Interviewer: The site on this target, a 50S ribosomal protein of the L7ae family from Mesoaciditogaceae, features a phenylalanine standing out from a helix. The target sequence is: MEDRDASVHGRRVQRFMKEKDEKQILGMLGFAAKTGKIVLGQKALKSYITNFQSDKILIFASDRGESVDSLIKKCKSNNVPFVKLNCDKKTIGKAVGKAEVSAVGIIESTFVSGIKKIIYDDSTGGI

The starting nanobody, numbered sequentially along its chain, is: QVQLQESGGGLVQAGGSLRLSCAASGNSLSSYNIGWYRQAPGKEREFVAAILPGELTAYADSVKGRFTISRDNAKNTVYLQMNSLKPEDTAVYYCASFDGDYWGQGTQVTVSS

Predicted complex (target, then binder):
Amino acid sequence: MEDRDASVHGRRVQRFMKEKDEKQILGMLGFAAKTGKIVLGQKALKSYITNFQSDKILIFASDRGESVDSLIKKCKSNNVPFVKLNCDKKTIGKAVGKAEVSAVGIIESTFVSGIKKIIYDDSTGGI
Amino acid sequence: QVQLQESGGGLVQAGGSLRLSCAASGNSLSSYNIGWYRQAPGKEREFVAAILPGELTAYADSVKGRFTISRDNAKNTVYLQMNSLKPEDTAVYYCASFDGDYWGQGTQVTVSS
């Protein structure tokens, strides 16, 4: 695979999400959550965006509040990739064992990489 | 609700192979996210492999290329084929479904050098 001009695989440009793509992202999020490899809450997410040293991605619900939109601005300024799902915060909450979740970060690099492939370059390389 | 039962663990020499099974009763597994986790003594449980709807698979870096997850819808079973086993793969292996927050009871895999 070769780098091209200003394009790099895994760029932060979000594409339109299909229902299948969202189910797969929610599944990966659920597996990360089962071993506590997620970040929740405004304060923790701000620190995650600026300080976490590994591969990153944030996932946002469609019905997120205005304070969560400040996290999107922070992702952009820190070149942190993110995805806006079409599903609501109750659906994301269910995937991670909570009532409602407007935004979530992932610690586990396997799932970050898998989700990035779904949203950025569709060249998924399962085994 | 789906109930999960692991089987197929055992003692094997390094370089050997085992196939673990995760059988479900109740609902069909074809619509579920099924994954394998493992826990060695004194360590935290860690992700190994998952199969998601549309047959998308994911693997931890430590097992990629050696382990293969698959699904047999006719038998309502998910398999983990483990090849080129190493002593570091010694652990209790659990299958899980994220939808039901279920863990199986686990199956022991022991890899001797």

How does it meet that phenylalanine?

Designer: Binder residues N33, Y37, F47 and A50 surround the ring, the target's F31. The binder's CDR2 loop lies against target Q24, G27 and M28, while CDR3 reaches target K34. These structures are computed, and so is every verdict on whether binding rises, falls or holds steady; nothing is measured.

Interviewer: Does the first trial, N33I in CDR1, show enhanced affinity over the starting design?

Designer: No, predicted affinity is greatly diminished. The asparagine rests against target F31, but the isoleucine variant has no reliable pose to inspect. A branched, nonpolar side chain may fit poorly here. The start remains the working design.

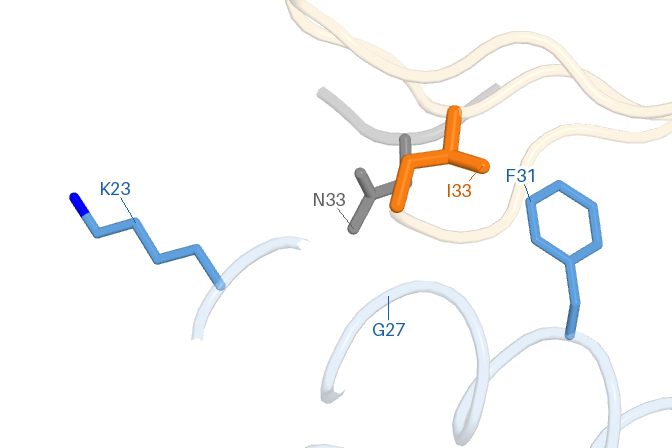
N33I near target K23, G27 and F31, with the old side chain gray, the new one orange and target residues blue. These views use one predicted model apiece and draw its polar contacts as dashes; some don't hold up in repeat predictions, and the text doesn't count them.

Interviewer: Could T57A in CDR2 give the binder a tighter hold?

Designer: No, the modelled hold stays similar. Threonine only grazes target I127, and alanine makes no lasting contact, so there is probably little to lose. Binder L52 also slips off target Q24. T57 stays.

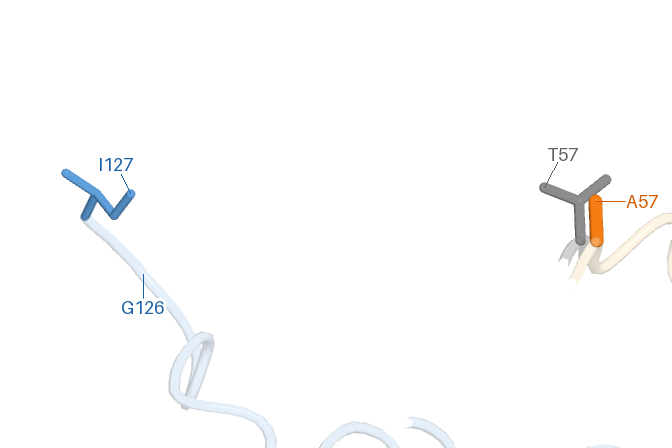
T57A beside target G126 and I127.

Interviewer: Is A58L, next along the loop, expected to increase affinity?

Designer: Yes, an increase is expected. Alanine hardly reaches target T110, whereas leucine settles against target M28 and F111. The larger side chain plausibly covers nonpolar surface that a methyl group leaves open. A58L enters the working design.

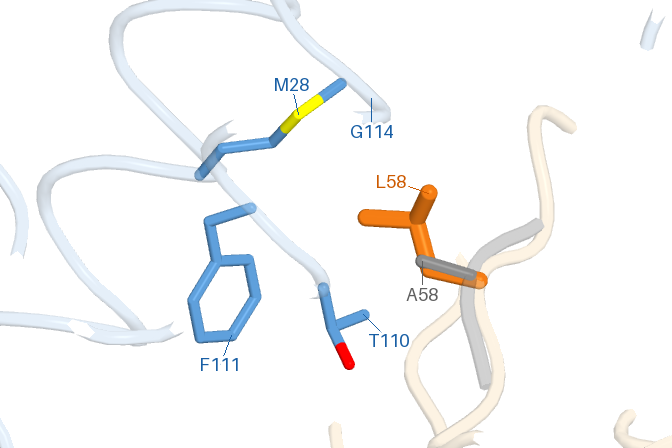
A58L with target M28, T110, F111 and G114.

Interviewer: Will the target be bound less tightly after L52I, also in CDR2?

Designer: Yes, less tightly, by prediction. Leucine lies on target Q24 and G27; isoleucine keeps Q24 but trades G27 for F31. Glycine leaves a flat stretch on the helix, which a side chain branching close to its backbone may cover poorly. L52 stays.

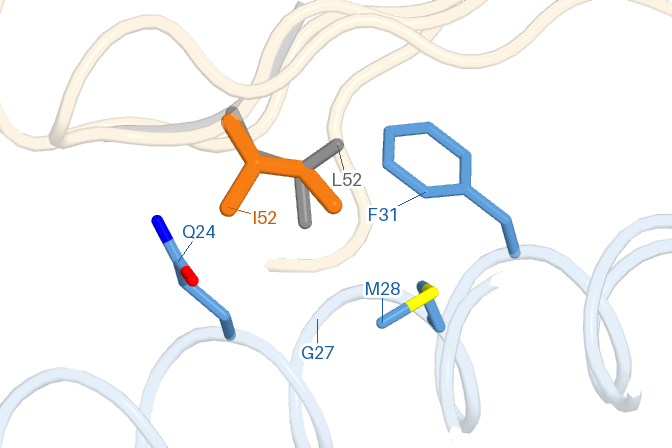
L52I facing target Q24, G27, M28 and F31.

Interviewer: Does L52F+G100S show enhanced affinity over the working design?

Designer: Yes, predicted affinity is enhanced. Phenylalanine keeps target Q24 and G27 and adds M28 and F31, as suits a broad ring on a flat surface. In CDR3, serine retains glycine's backbone hydrogen bond to target K34 and adds one from its side chain. Binder N33 also gains target G27, and binder F98 gains target A95. Either replacement could be responsible, and both are carried forward.

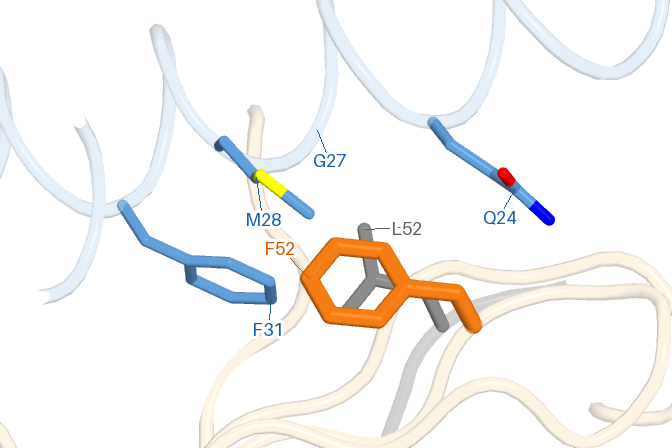
L52F facing target Q24, G27, M28 and F31.

Interviewer: Could F52T give a tighter hold?

Designer: No, a much looser hold is predicted. Of the ring's contacts, threonine keeps only target Q24. Binder P53 loses its backbone hydrogen bond to Q24, while binder L58 and F98 lose target T110 and L26, respectively. Threonine seems too small to span this patch, so F52 stays.

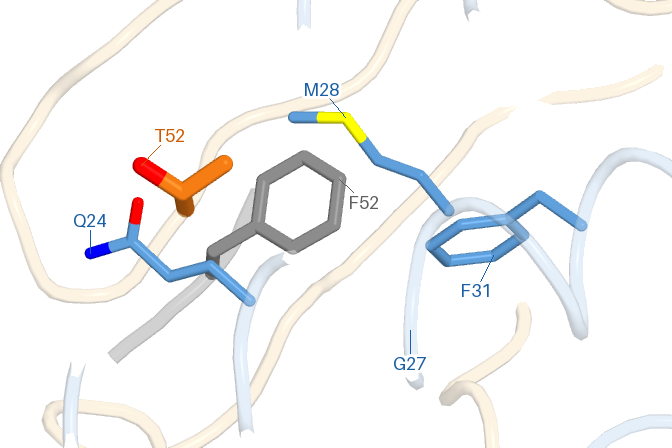
F52T against target Q24, G27, M28 and F31.

Interviewer: Is L58H+F98M expected to increase affinity?

Designer: No; a large decrease is expected. Histidine keeps leucine's contacts with target M28, T110 and F111, even adding a hydrogen bond to the T110 backbone. Methionine keeps target G30 and F31 and gains K34, but gives up L26, G27 and A95. The hydrogen bonds from binder P53 and the S100 side chain also disappear, as does binder N33's contact with target G27. The blame cannot be divided, and neither replacement is kept.

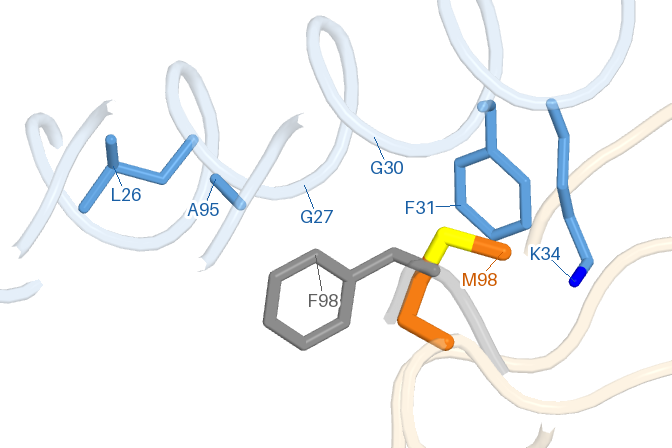
F98M among target L26, G27, G30, F31, K34 and A95.

Interviewer: Will the target be bound less tightly after N33V+S100E?

Designer: Yes, far less tightly in the prediction. Valine keeps target F31 but loses G27, and binder F52 comes off F31. Glutamate might look a natural partner for target K34, yet it forms no salt bridge and retains only the backbone hydrogen bond. Valine's branching recalls N33I, though either replacement could be at fault. Both are dropped.

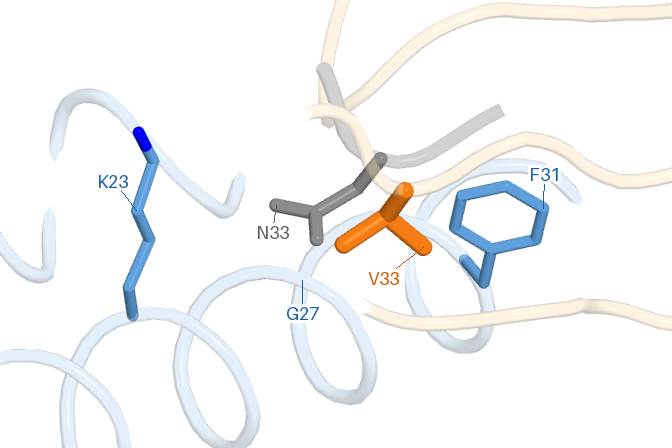
N33V near target K23, G27 and F31.

Interviewer: Does the L58V variant show enhanced affinity?

Designer: No, predicted affinity is comparable. Valine holds target F111 while releasing M28 and T110. Binder F47 also loses T110, and binder S97 gains a backbone hydrogen bond to target K34. Reaching F111 may be what counts most at this position. L58 stays.

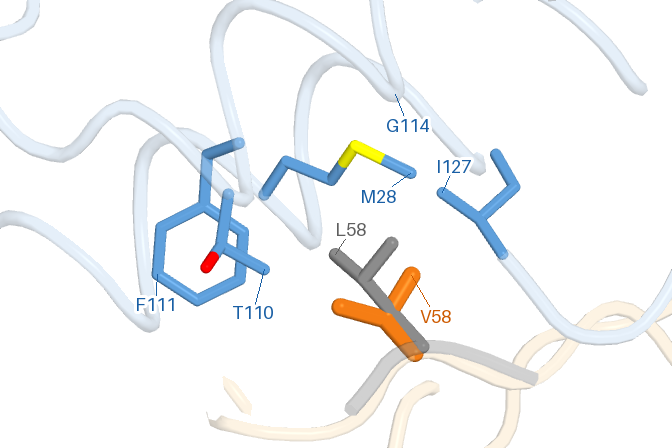
L58V with target M28, T110, F111, G114 and I127.

Interviewer: Could L56I in CDR2 tighten the hold?

Designer: No, the modelled hold is looser. Leucine touches target Q24 and I118, and isoleucine only Q24. Binder F52 and P53 lose their own contacts with Q24, and binder N33 leaves target G27. Branching near the backbone may nudge the loop out of place. L56 is retained.

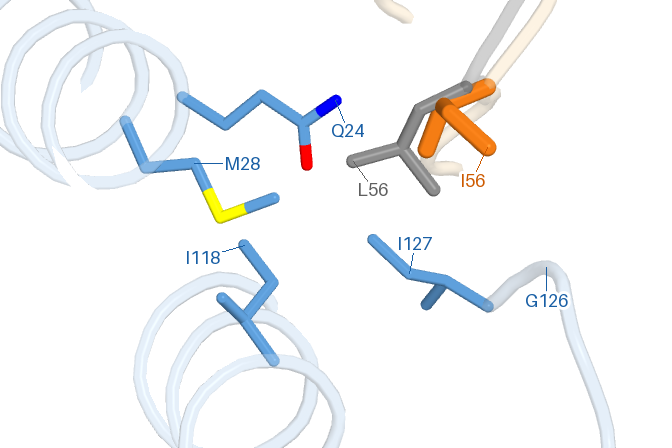
L56I with target Q24, M28, I118, G126 and I127.

Interviewer: Is A50W+F98N expected to increase affinity?

Designer: No; a large decrease is expected. Binder A50 sits directly against target F31, and binder F98 spreads from target L26 to F31 and across to A95. The variant has no trustworthy pose. Tryptophan could crowd F31, but its effect cannot be separated from the asparagine's. The working design is unchanged.

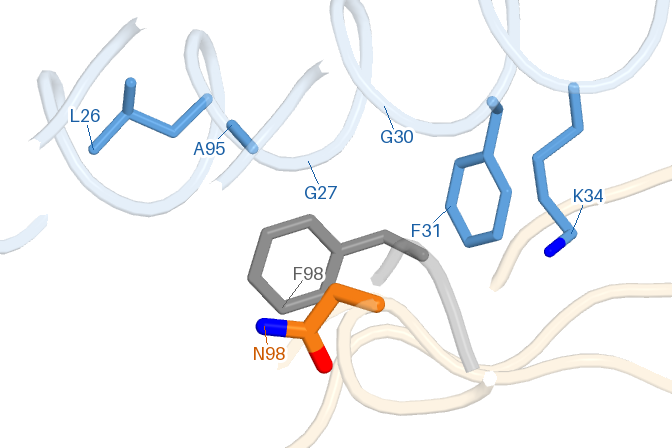
F98N laid onto the earlier design's pose, with target L26, G27, G30, F31, K34 and A95.

Interviewer: Will the target be bound less tightly after Y59W in CDR2?

Designer: No, about equally tightly, by prediction. Either ring merely brushes target T110, so the extra bulk seems to go unused. Binder A96 and S97 pick up contacts with target K34, without evident benefit. Y59 stays.

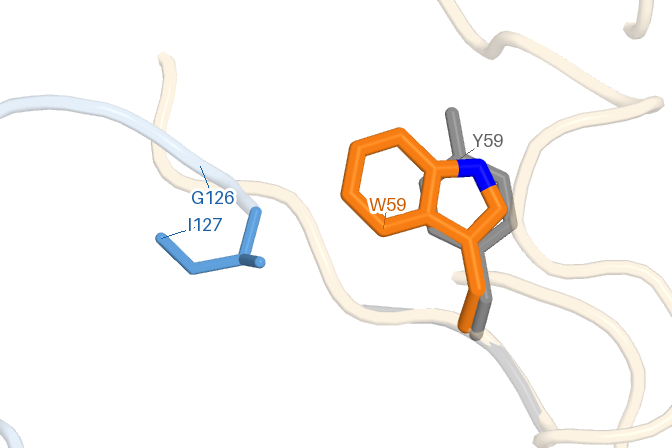
Y59W with target G126 and I127.

Interviewer: Does the F98S variant show enhanced affinity?

Designer: Yes, predicted affinity is enhanced. Serine keeps target G27, G30 and F31 while giving up L26 and A95. Binder A96 gains target K34, but binder N33 loses target G27, P53 its hydrogen bond to target Q24, and L58 its contact with target T110. The contacts don't explain the gain, although a small residue might sit more comfortably against the helix's glycines. F98S joins the working design.

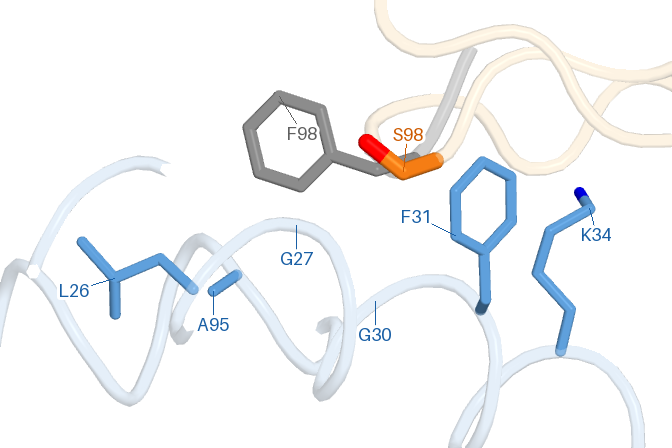
F98S among target L26, G27, G30, F31, K34 and A95.

Interviewer: Could N33D give a tighter hold?

Designer: No, the predicted hold stays similar. Aspartate rests on target F31 just as asparagine does. They are nearly the same shape, so, given the isoleucine and valine trials, shape or polarity probably matters more here than charge. N33 stays.

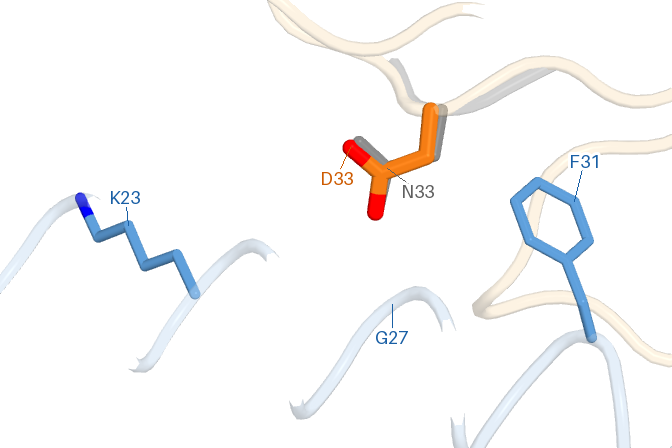
N33D near target K23, G27 and F31.

Interviewer: Is Y59F expected to increase affinity?

Designer: No; essentially no change is expected. With or without its hydroxyl, the ring only skims target T110, suggesting that the hydroxyl contributes little. Tyrosine is retained.

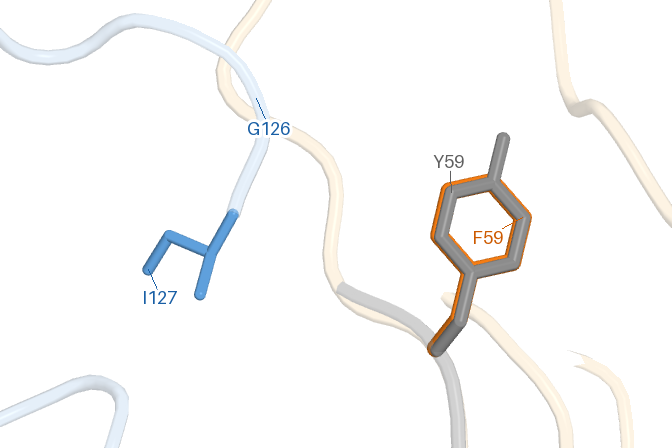
Y59F with target G126 and I127.

Interviewer: Will the target be bound less tightly after T57Y?

Designer: No, about equally tightly in the model. Threonine's faint touch on target I127 goes, and tyrosine finds no steady partner. Since alanine is also neutral, this position appears to lie outside the main interface. T57 stays.

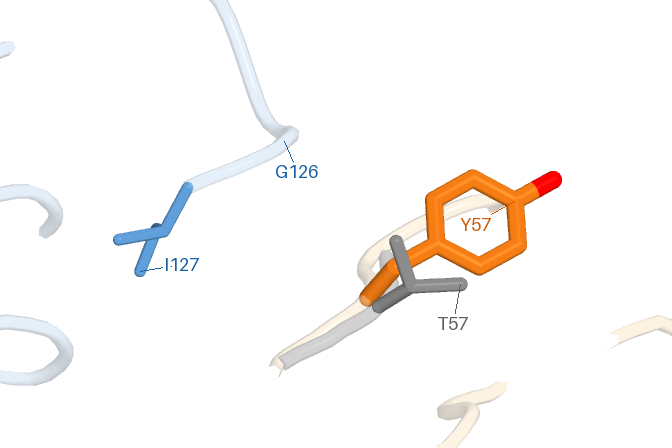
T57Y beside target G126 and I127.

Interviewer: Does I34V+L58I show enhanced affinity?

Designer: No, predicted affinity is comparable. At binder position 34 in CDR1, both residues are marginal to target F31. At 58, isoleucine reproduces leucine's contacts with target M28 and F111. These conservative replacements seem to preserve the same nonpolar surface, and neither is adopted.

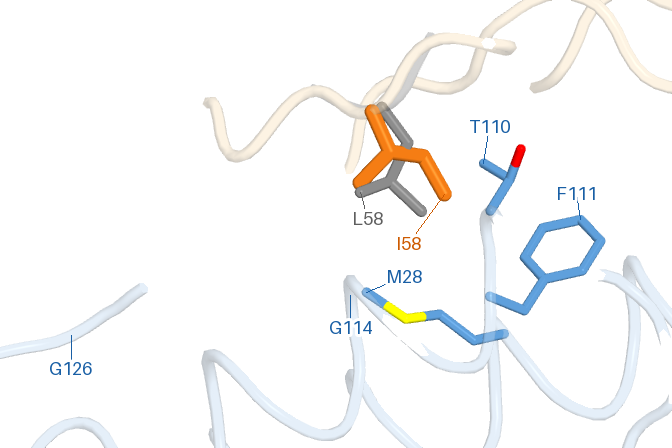
L58I with target M28, T110, F111, G114 and G126.

Interviewer: Could S97L in CDR3 tighten the hold?

Designer: No, the modelled hold stays similar. Leucine, like serine, makes only glancing contact with target F31 and K34, so the added bulk apparently finds nothing to cover. S97 stays.

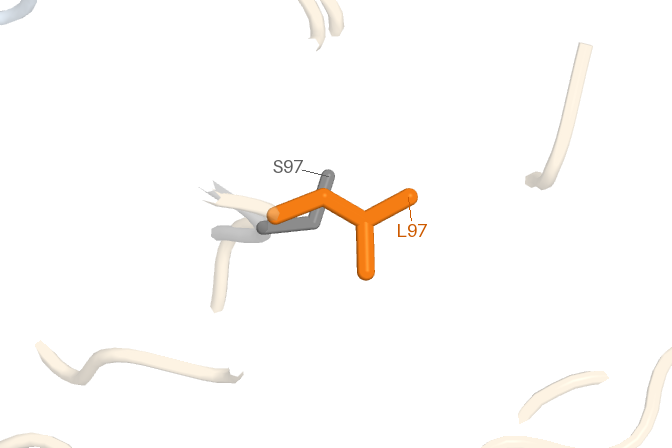
S97L, with no target residue close enough to be drawn.

Interviewer: Is S97A expected to increase affinity?

Designer: No; about the same affinity is expected. Alanine is just as peripheral to target F31 and K34. The hydrogen bond seen at this position in some designs comes from the backbone, which may explain why the side chain matters little. Serine is retained.

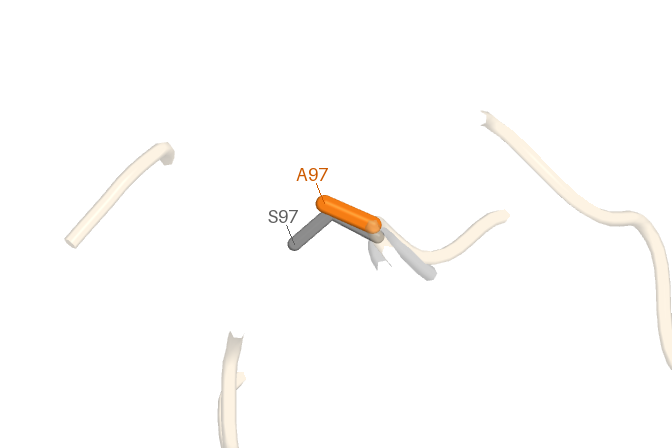
S97A, with no target residue near enough to appear.

Interviewer: Which design comes out best overall?

Designer: The one carrying L52F+A58L+F98S+G100S. Its interface is modelled with confidence, and it is predicted to bind far better than the start. Its sequence is: QVQLQESGGGLVQAGGSLRLSCAASGNSLSSYNIGWYRQAPGKEREFVAAIFPGELTLYADSVKGRFTISRDNAKNTVYLQMNSLKPEDTAVYYCASSDSDYWGQGTQVTVSS

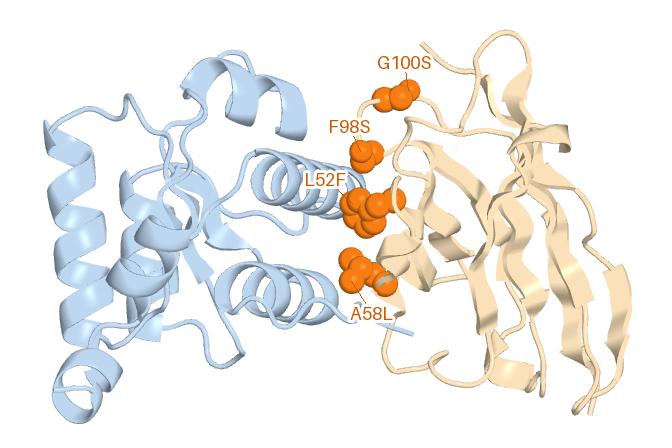
The whole final complex, target pale blue and binder pale orange, with side chains that differ from the start as orange spheres.

Interviewer: What does this target want from a binder?

Designer: The predictions favor enclosing target F31 with binder N33, Y37, F47, A50, F52 and S98, with Y37 also hydrogen bonding to its backbone. Target K34 is held by binder Y37, A96, W103 and the backbone of S100, and binder E44 forms a salt bridge with target K37. The framework residues are never varied, so their importance is inferred from contacts alone.

Among the varied binder positions, the predictions favor a broad aromatic at 52 to cover the helix from target Q24 to F31, and leucine at 56. Position 58 suits an aliphatic side chain that reaches target F111, with valine and isoleucine looking comparable to leucine. Position 33 accepts asparagine or aspartate, and 98 prefers serine to phenylalanine. Serine at 100 fits, though its benefit is never isolated. Positions 57, 59 and 97 tolerate the replacements tried but gain nothing.

The predictions argue against side chains that branch close to the backbone at 33, 52 and 56. L58H+F98M, N33V+S100E and A50W+F98N are also best avoided, though each is judged only as a pair.